The starting design was an antibody Fv modelled against a BON domain-containing protein from Rhodothermus. Every binding outcome here was inferred from computed structures, and nothing was measured.

Target: MTLGHSPSPSHTASDHALALRLARVLEQIPACAIHVYVVEGHVTLCGRVASEDVLTQLLERVRTTPGVRSVKSSVHVLSTTPPISPLGI

Starting Fv: VH: EVQLVESGGGLVQPGGSLRLSCAASGFTLSSFHMHWVRQAPGKGLEWVARINPSSGDSRYADSVKGRFTISADTSKNTAYLQMNSLRAEDTAVYYCARALGTTPYSERLFLYWGQGTLVTVSS VL: DIQMTQSPSSLSASVGDRVTITCRASQDLYDNNFNLLAWYQQKPGKAPKLLIYWADELKSGVPSRFSGSGSGTDFTLTISSLQPEDFATYYCQQGYSDTPTFGQGTKVEIK

Here is the predicted structure of the unmutated complex.
Amino acid sequence: MTLGHSPSPSHTASDHALALRLARVLEQIPACAIHVYVVEGHVTLCGRVASEDVLTQLLERVRTTPGVRSVKSSVHVLSTTPPISPLGI
Amino acid sequence: EVQLVESGGGLVQPGGSLRLSCAASGFTLSSFHMHWVRQAPGKGLEWVARINPSSGDSRYADSVKGRFTISADTSKNTAYLQMNSLRAEDTAVYYCARALGTTPYSERLFLYWGQGTLVTVSS
Amino acid sequence: DIQMTQSPSSLSASVGDRVTITCRASQDLYDNNFNLLAWYQQKPGKAPKLLIYWADELKSGVPSRFSGSGSGTDFTLTISSLQPEDFATYYCQQGYSDTPTFGQGTKVEIK
């Protein structure tokens, strides 16, 4: 494996810069556990948030971040009630 | 859990008045725009009014301007719709609705709705 | 005011059918990566329920058989495989202007 040359800048450099901007955005949103994937300004989000309001805030902030061309979300709102068998109690 | 509960509907004669209430729980009223949307029997949805409870800024549909006043009491977490000079065409179920979010991209879309309260304007 | 026109006004379909409802706005609803359009479901005697916002964003908890598409002035709600609980009236609504407006509604009935 020859790694003596810089990686192609086409997707890596600009996608990396956008991913860093999005990471800063996500730090500002409380109770957020989100993974971000960026390809040519197309953003995919996956993970979990605590409420619909947090999800809406997250999606607005991501869509308005410079360089974002589209957003696809697989983010789920958590239930606060864990599954518990009534018979096991 | 977010809940909106409307009350104050009833039967009123033309020219009369009613005050509708929208009691909110599960969120702070001052954080979101609140809206009233109505539906005449067998008809579609019609937006009526909106308030920003933190500033008191309000907007109205042309059909109700000068007759209806939207307000909010943040200490009671409750929005209101004062309806004056009522007409037969104001007969509808009145819903309160909370905005989707807090920005121009979300403040005029409706995430949570109450169950509605019926206002009947009839002689 | 922005006029919202839905088509069809009503339709009959069987469980398992693919259903498509269209909504046309009299003005462009696009702003800064947002199409300011929502879809609501309403069952008789019940309040409307948000299904989709920003034209294509599925609200949390809404089944994945619902999807939204379109941009600008032309929008579509699709139910990929109609279920018994999907018989309802569907409304589009623009949130672009200070005076939100709804389409006239589309009633989906069992065949």

Numbering runs sequentially along each chain. Antibody residues are marked VH or VL, and unmarked residues belong to the target.

The Fv sat along a helix running from Glu52 to Thr64. In CDR-H3, VH Arg98 formed a salt bridge with Asp53, VH Thr103 and VH Ser106 hydrogen-bonded to Glu60, and VH Leu100, VH Tyr105 and VH Leu111 rested against Thr56, Thr64 and Glu52, respectively. CDR-L1 and CDR-L2 converged on Arg63, offering it aromatic surface from VL Phe34 and VL Trp54 and negative charge from VL Asp56 and VL Glu57. This design began as the current lead, against which each mutation was made and judged.

## Trial 1: VL 53

With VL Tyr53 changed to Val, the design was predicted to bind far worse. This framework tyrosine had only grazed Glu52, Leu55, Thr56 and Leu59, yet the variant could not be placed with confidence. Such light contacts hardly explain the loss, though a short, branched valine may have lacked the reach needed here.

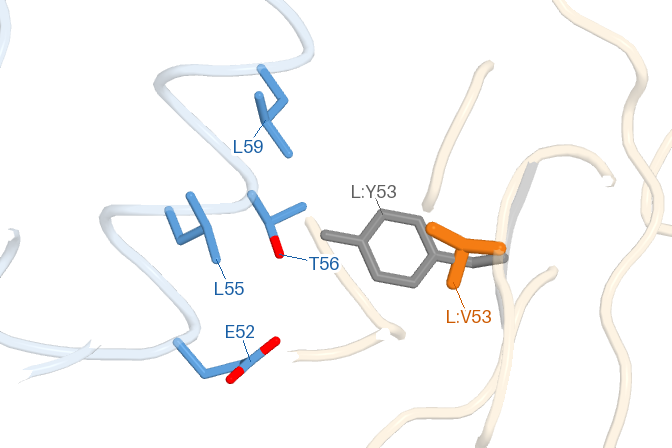
VL Tyr53 to Val, overlaid on the earlier pose near Glu52, Leu55, Thr56 and Leu59, with the old side chain gray, the new one orange and target residues blue. The close-ups each come from a single predicted structure, whose polar contacts are dashed; the discussion ignores those that don't recur across predictions.

## Trial 2: VL 34 and 59

Mutating VL Phe34 to Ile and VL Lys59 to Leu ranked far worse, and no reliable pose emerged. The phenylalanine had covered Glu60, Arg63 and Thr64, while the lysine had brushed Glu52. Either altered packing or the loss of a positive charge near that glutamate could have been responsible.

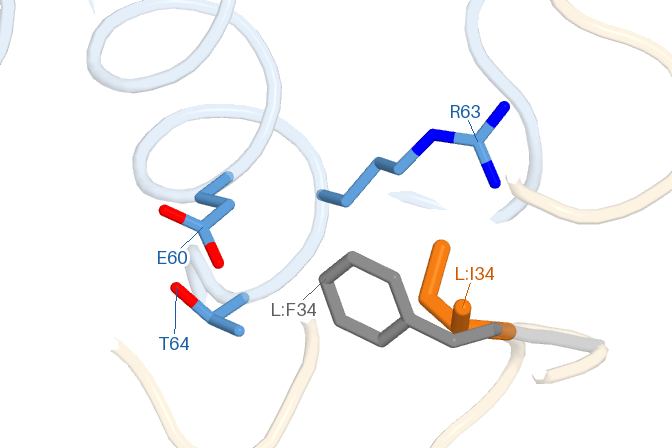
VL Phe34 to Ile, overlaid on the earlier pose beside Glu60, Arg63 and Thr64.

## Trial 3: VL 33 and 34

The pairing of VL Asn33 to Tyr with VL Phe34 to Ile was predicted to bind worse. The asparagine had hydrogen-bonded to the backbone of Arg63 and Val68, which tyrosine merely skimmed, and isoleucine packed against Arg63 alone. A small amide probably suited the exposed backbone at the helix end, but the mutations were not separated.

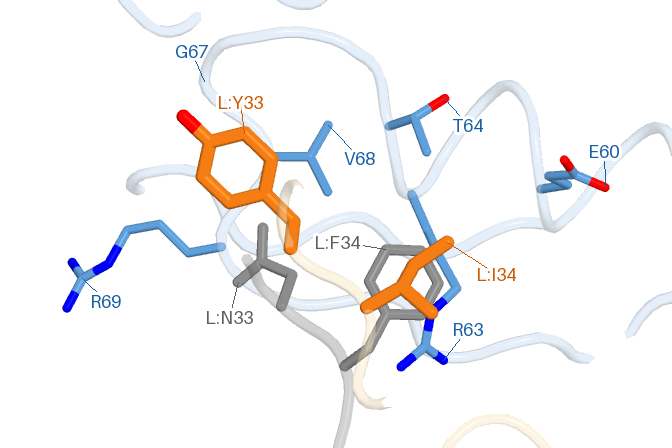
VL Asn33 to Tyr and VL Phe34 to Ile, with Glu60, Arg63, Thr64 and Val68.

## Trial 4: VH 100

VH Leu100 to Trp was computed to be strongly unfavorable. Leucine had fitted against Thr56, and with tryptophan the model found no dependable placement. The indole was probably too bulky for the space between CDR-H3 and the helix.

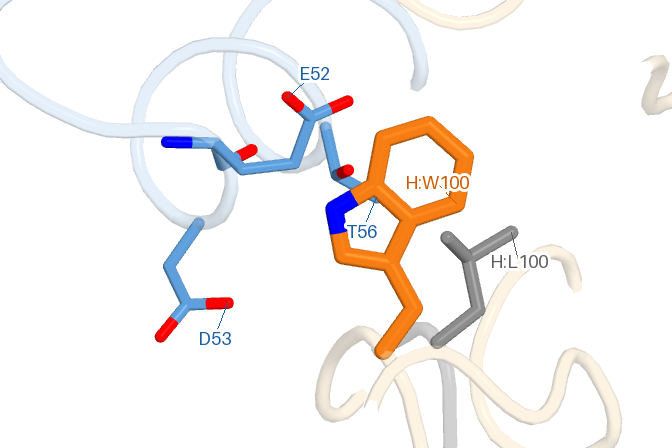
VH Leu100 to Trp, overlaid on the earlier pose near Glu52, Asp53 and Thr56.

## Trial 5: VH 100 and 112

Changing VH Leu100 to Phe and VH Tyr112 to Trp made the Fv much less likely to bind, by the model. The pose was again uncertain. A ring over Thr56 may have crowded the helix, although enlarging VH Tyr112, previously just within reach of Glu52 and Asp53, could also have contributed.

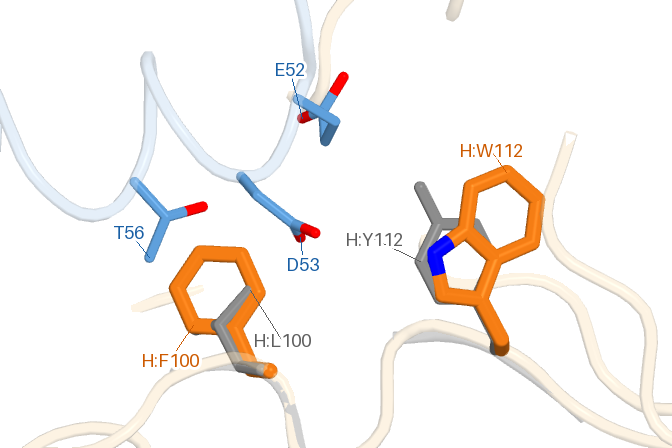
VH Leu100 to Phe and VH Tyr112 to Trp, overlaid on the earlier pose near Glu52, Asp53 and Thr56.

## Trial 6: VH 100 and VL 54

VH Leu100 to His, combined with VL Trp54 to Gln, ranked far worse and gave no trustworthy pose. Polar side chains replaced both the leucine on Thr56 and the indole lying across Leu59, Glu60 and Arg63. Lost hydrophobic packing was a plausible cause, at either site or both.

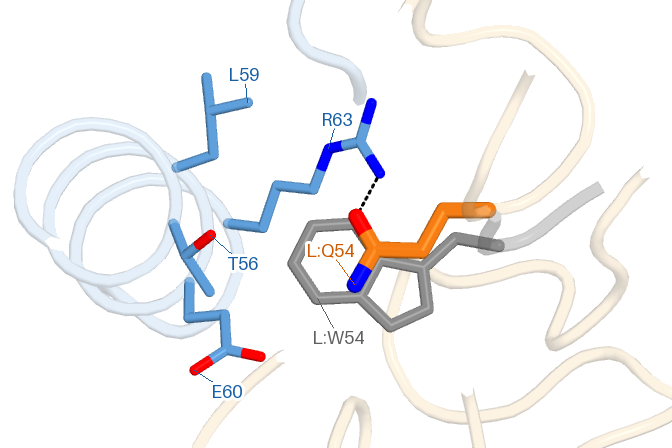
VL Trp54 to Gln, with Thr56, Leu59, Glu60 and Arg63.

## Trial 7: VL 54

On its own, VL Trp54 to Glu was predicted to bind far worse. Glutamate might in principle have paired with Arg63, but no convincing complex formed. It gave up the broad ring over Leu59 and brought negative charge toward Glu60, suggesting that this site needed nonpolar surface more than another acid.

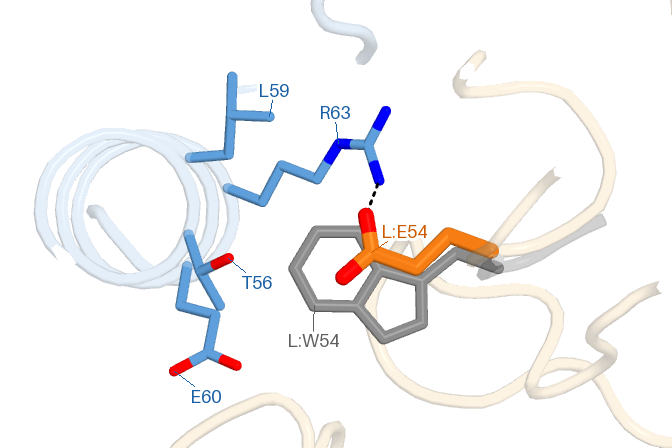
VL Trp54 to Glu, with Thr56, Leu59, Glu60 and Arg63.

## Trial 8: VL 54 and 56

Together, VL Trp54 to Gln and VL Asp56 to Trp were computed to be highly unfavorable. Glutamine kept only a glancing contact with Arg63, and the new tryptophan gave up the aspartate's salt bridge to it without finding a stable partner. VH Thr103 also stopped packing against Glu60. A nearby indole apparently could not stand in for the original.

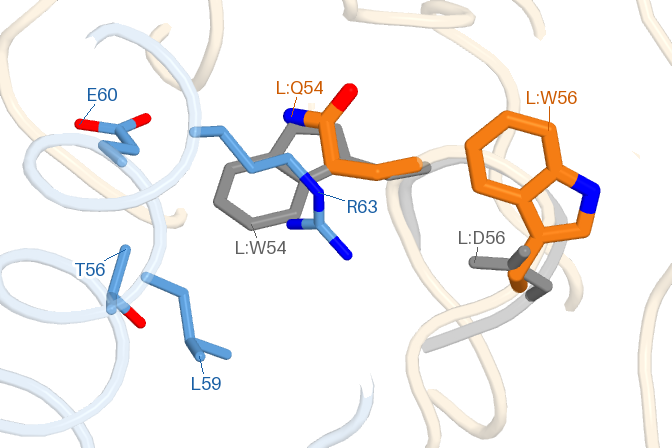
VL Trp54 to Gln and VL Asp56 to Trp, with Thr56, Leu59, Glu60 and Arg63.

## Trial 9: VH 105 and VL 53

The variant carrying VH Tyr105 to Arg and VL Tyr53 to Arg was predicted to bind better and became the current lead. VL Arg53 turned a marginal contact into a salt bridge with Glu52, which also gained a hydrogen bond from VL Ser60. VH Arg105 lost the tyrosine's packing on Thr64 and only skirted Glu60. Long, positive side chains plausibly suited this acidic face, though neither mutation was tested alone.

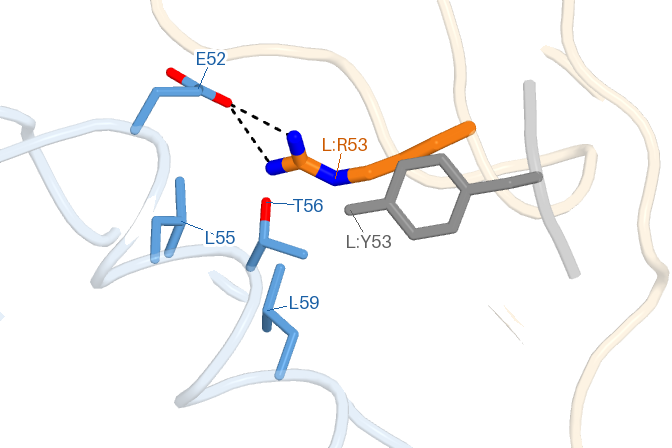
VL Tyr53 to Arg, with Glu52, Leu55, Thr56 and Leu59.

## Trial 10: VL 34

VL Phe34 to Leu ranked better and was carried forward. Leucine stayed against Arg63 and Thr64 but released Glu60, which now formed a salt bridge with VH Arg105. VL Asn32 also settled onto Thr64, while hydrogen bonds from VH Ser106 to Glu60 and from the VL Asn33 backbone to Arg63 were lost. Removing the ring may have made room for the charge pair. Isoleucine, branched nearer the backbone, had held only Arg63, but was never tried alone.

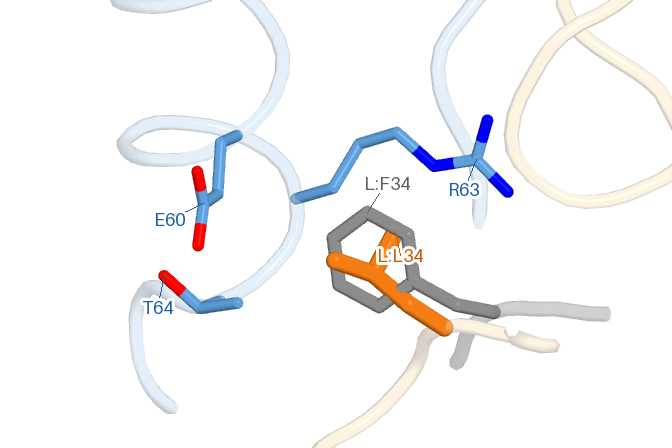
VL Phe34 to Leu, with Glu60, Arg63 and Thr64.

## Trial 11: VL 57 and 60

Introducing VL Glu57 to Gln and VL Ser60 to Tyr made binding more likely, by the model, and this became the current lead. Glutamine remained against Leu59 and hydrogen-bonded to the backbone of Val71. Tyrosine kept the backbone bond to Glu52 and the packing on Val77, and added packing and a hydrogen bond at His76. The VL Asn33 backbone regained Arg63, while VL 56 and VL 57 lost their salt bridges to it. The wider footprint perhaps outweighed that loss, with the credit undivided between the mutations.

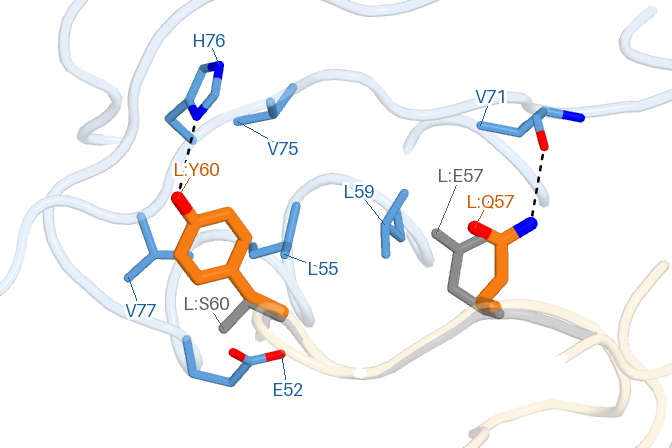
VL Glu57 to Gln and VL Ser60 to Tyr, with Glu52, Leu59, Val71, His76 and Val77.

## Trial 12: VH 103 and VL 60

VH Thr103 to Leu with VL Tyr60 to Ile was predicted to bind far worse. Leucine lay against Glu60 and Arg61 but lacked threonine's hydrogen-bonding hydroxyl, and VH Arg105 lost its salt bridge to Glu60. Isoleucine packed against Glu52, Leu55 and Val77 but left His76. New packing and backbone bonds to Glu60 apparently did not make up for the lost side-chain interactions.

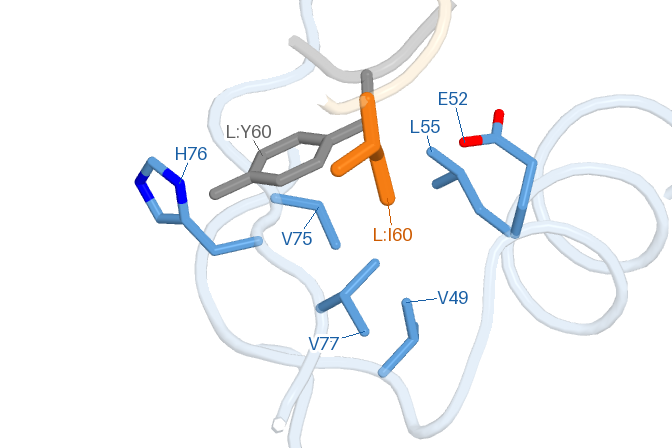
VL Tyr60 to Ile, with Glu52, Leu55, His76 and Val77.

## Trial 13: VH 111

After VH Leu111 to Thr, the design ranked about the same, and the mutation was not kept. The shorter side chain withdrew to a faint contact with Glu52, while VL Arg53 gained a hydrogen bond to Thr56. Either these changes offset each other or the leucine's packing mattered little.

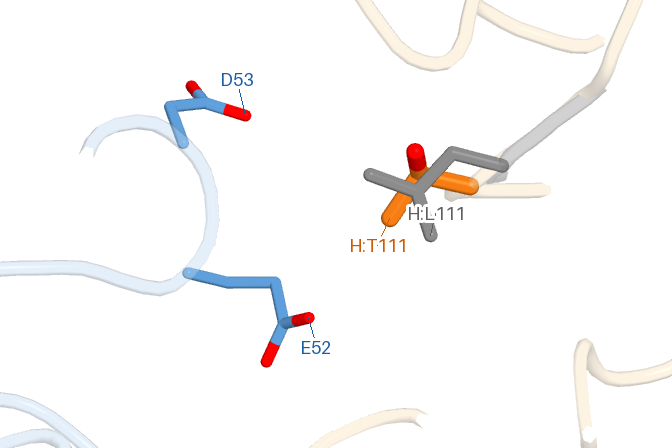
VH Leu111 to Thr, with Glu52 and Asp53.

## Trial 14: VH 98 and VL 60

Mutating VH Arg98 to Tyr and VL Tyr60 to Arg was computed to be very unfavorable. The salt bridge to Asp53 vanished, VH Tyr98 made no lasting contact, and the pose shifted. VL Arg60 paired with Glu52 but abandoned His76, and VL Arg53 lost its own bridge to Glu52. The added arginine seemed merely to take over an existing partner, although either mutation could have driven the decline.

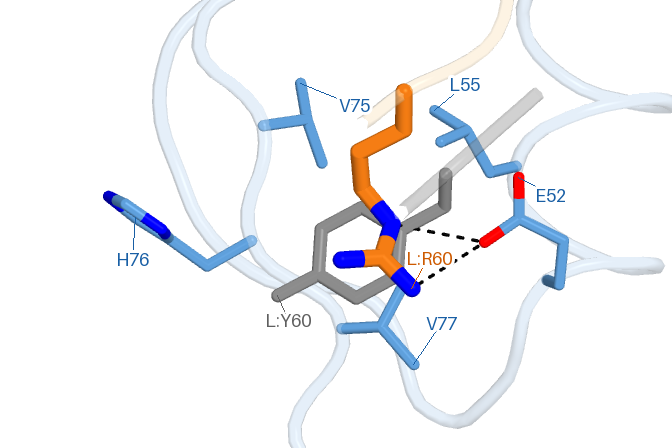
VL Tyr60 to Arg, with Glu52, Leu55, His76 and Val77.

## Trial 15: VH 111 and VL 60

VH Leu111 to Asp, together with the reversion of VL Tyr60 to Ser, ranked worse. Aspartate exchanged packing on Glu52 for a like charge close to Asp53. Serine hydrogen-bonded to Glu52 but no longer reached His76. Since threonine had been tolerated at VH 111, repulsion, the loss of His76 or both were likelier causes than the missing leucine.

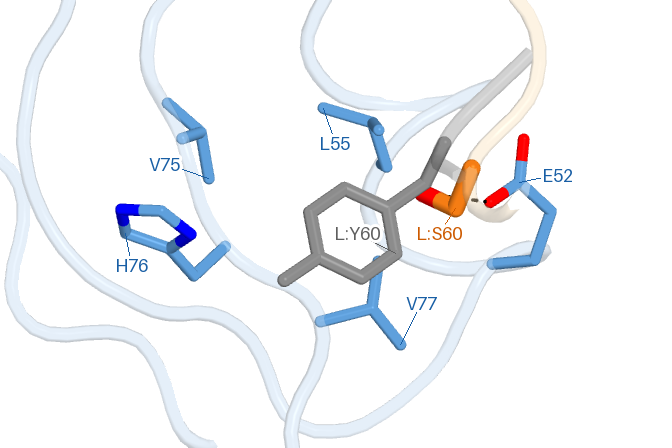
VL Tyr60 to Ser, with Glu52, Leu55, His76 and Val77.

## What the predictions favored

The best design came from trial 11 and carried VH Tyr105 to Arg, VL Phe34 to Leu, VL Tyr53 to Arg, VL Glu57 to Gln and VL Ser60 to Tyr. It ranked far better than the start, with a confidently predicted interface.

Final Fv: VH: EVQLVESGGGLVQPGGSLRLSCAASGFTLSSFHMHWVRQAPGKGLEWVARINPSSGDSRYADSVKGRFTISADTSKNTAYLQMNSLRAEDTAVYYCARALGTTPRSERLFLYWGQGTLVTVSS VL: DIQMTQSPSSLSASVGDRVTITCRASQDLYDNNLNLLAWYQQKPGKAPKLLIRWADQLKYGVPSRFSGSGSGTDFTLTISSLQPEDFATYYCQQGYSDTPTFGQGTKVEIK

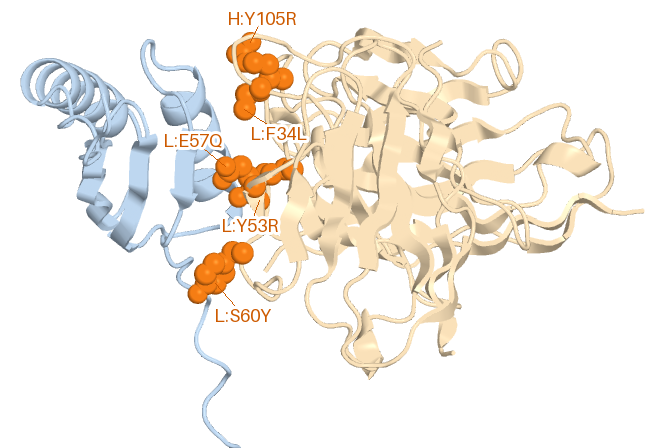
The final complex, with the target pale blue, the Fv pale orange and side chains that differ from the start as orange spheres.

The predictions favored matching the helix's acidic residues with arginines: VL 53 for Glu52, VH 98 for Asp53 and VH 105 for Glu60, supported by the hydroxyl of VH Thr103. Among these charges they favored closely fitted hydrophobic groups, with leucine at VH 100 on Thr56, tryptophan at VL 54 across Leu59, and leucine at VL 34 on Arg63 and Thr64. At the edges, the amides of VL Asn33 and VL Gln57 met exposed target backbone, and VL Tyr60 reached His76 and Val77.

The model argued against rings at VH 100, polar replacements at VL 54, valine at VL 53 and an acid at VH 111 beside Asp53. The clearest single-mutation evidence concerned VH 100 and VL 34, 53 and 54, while the other preferences rested on paired changes and modelled contacts.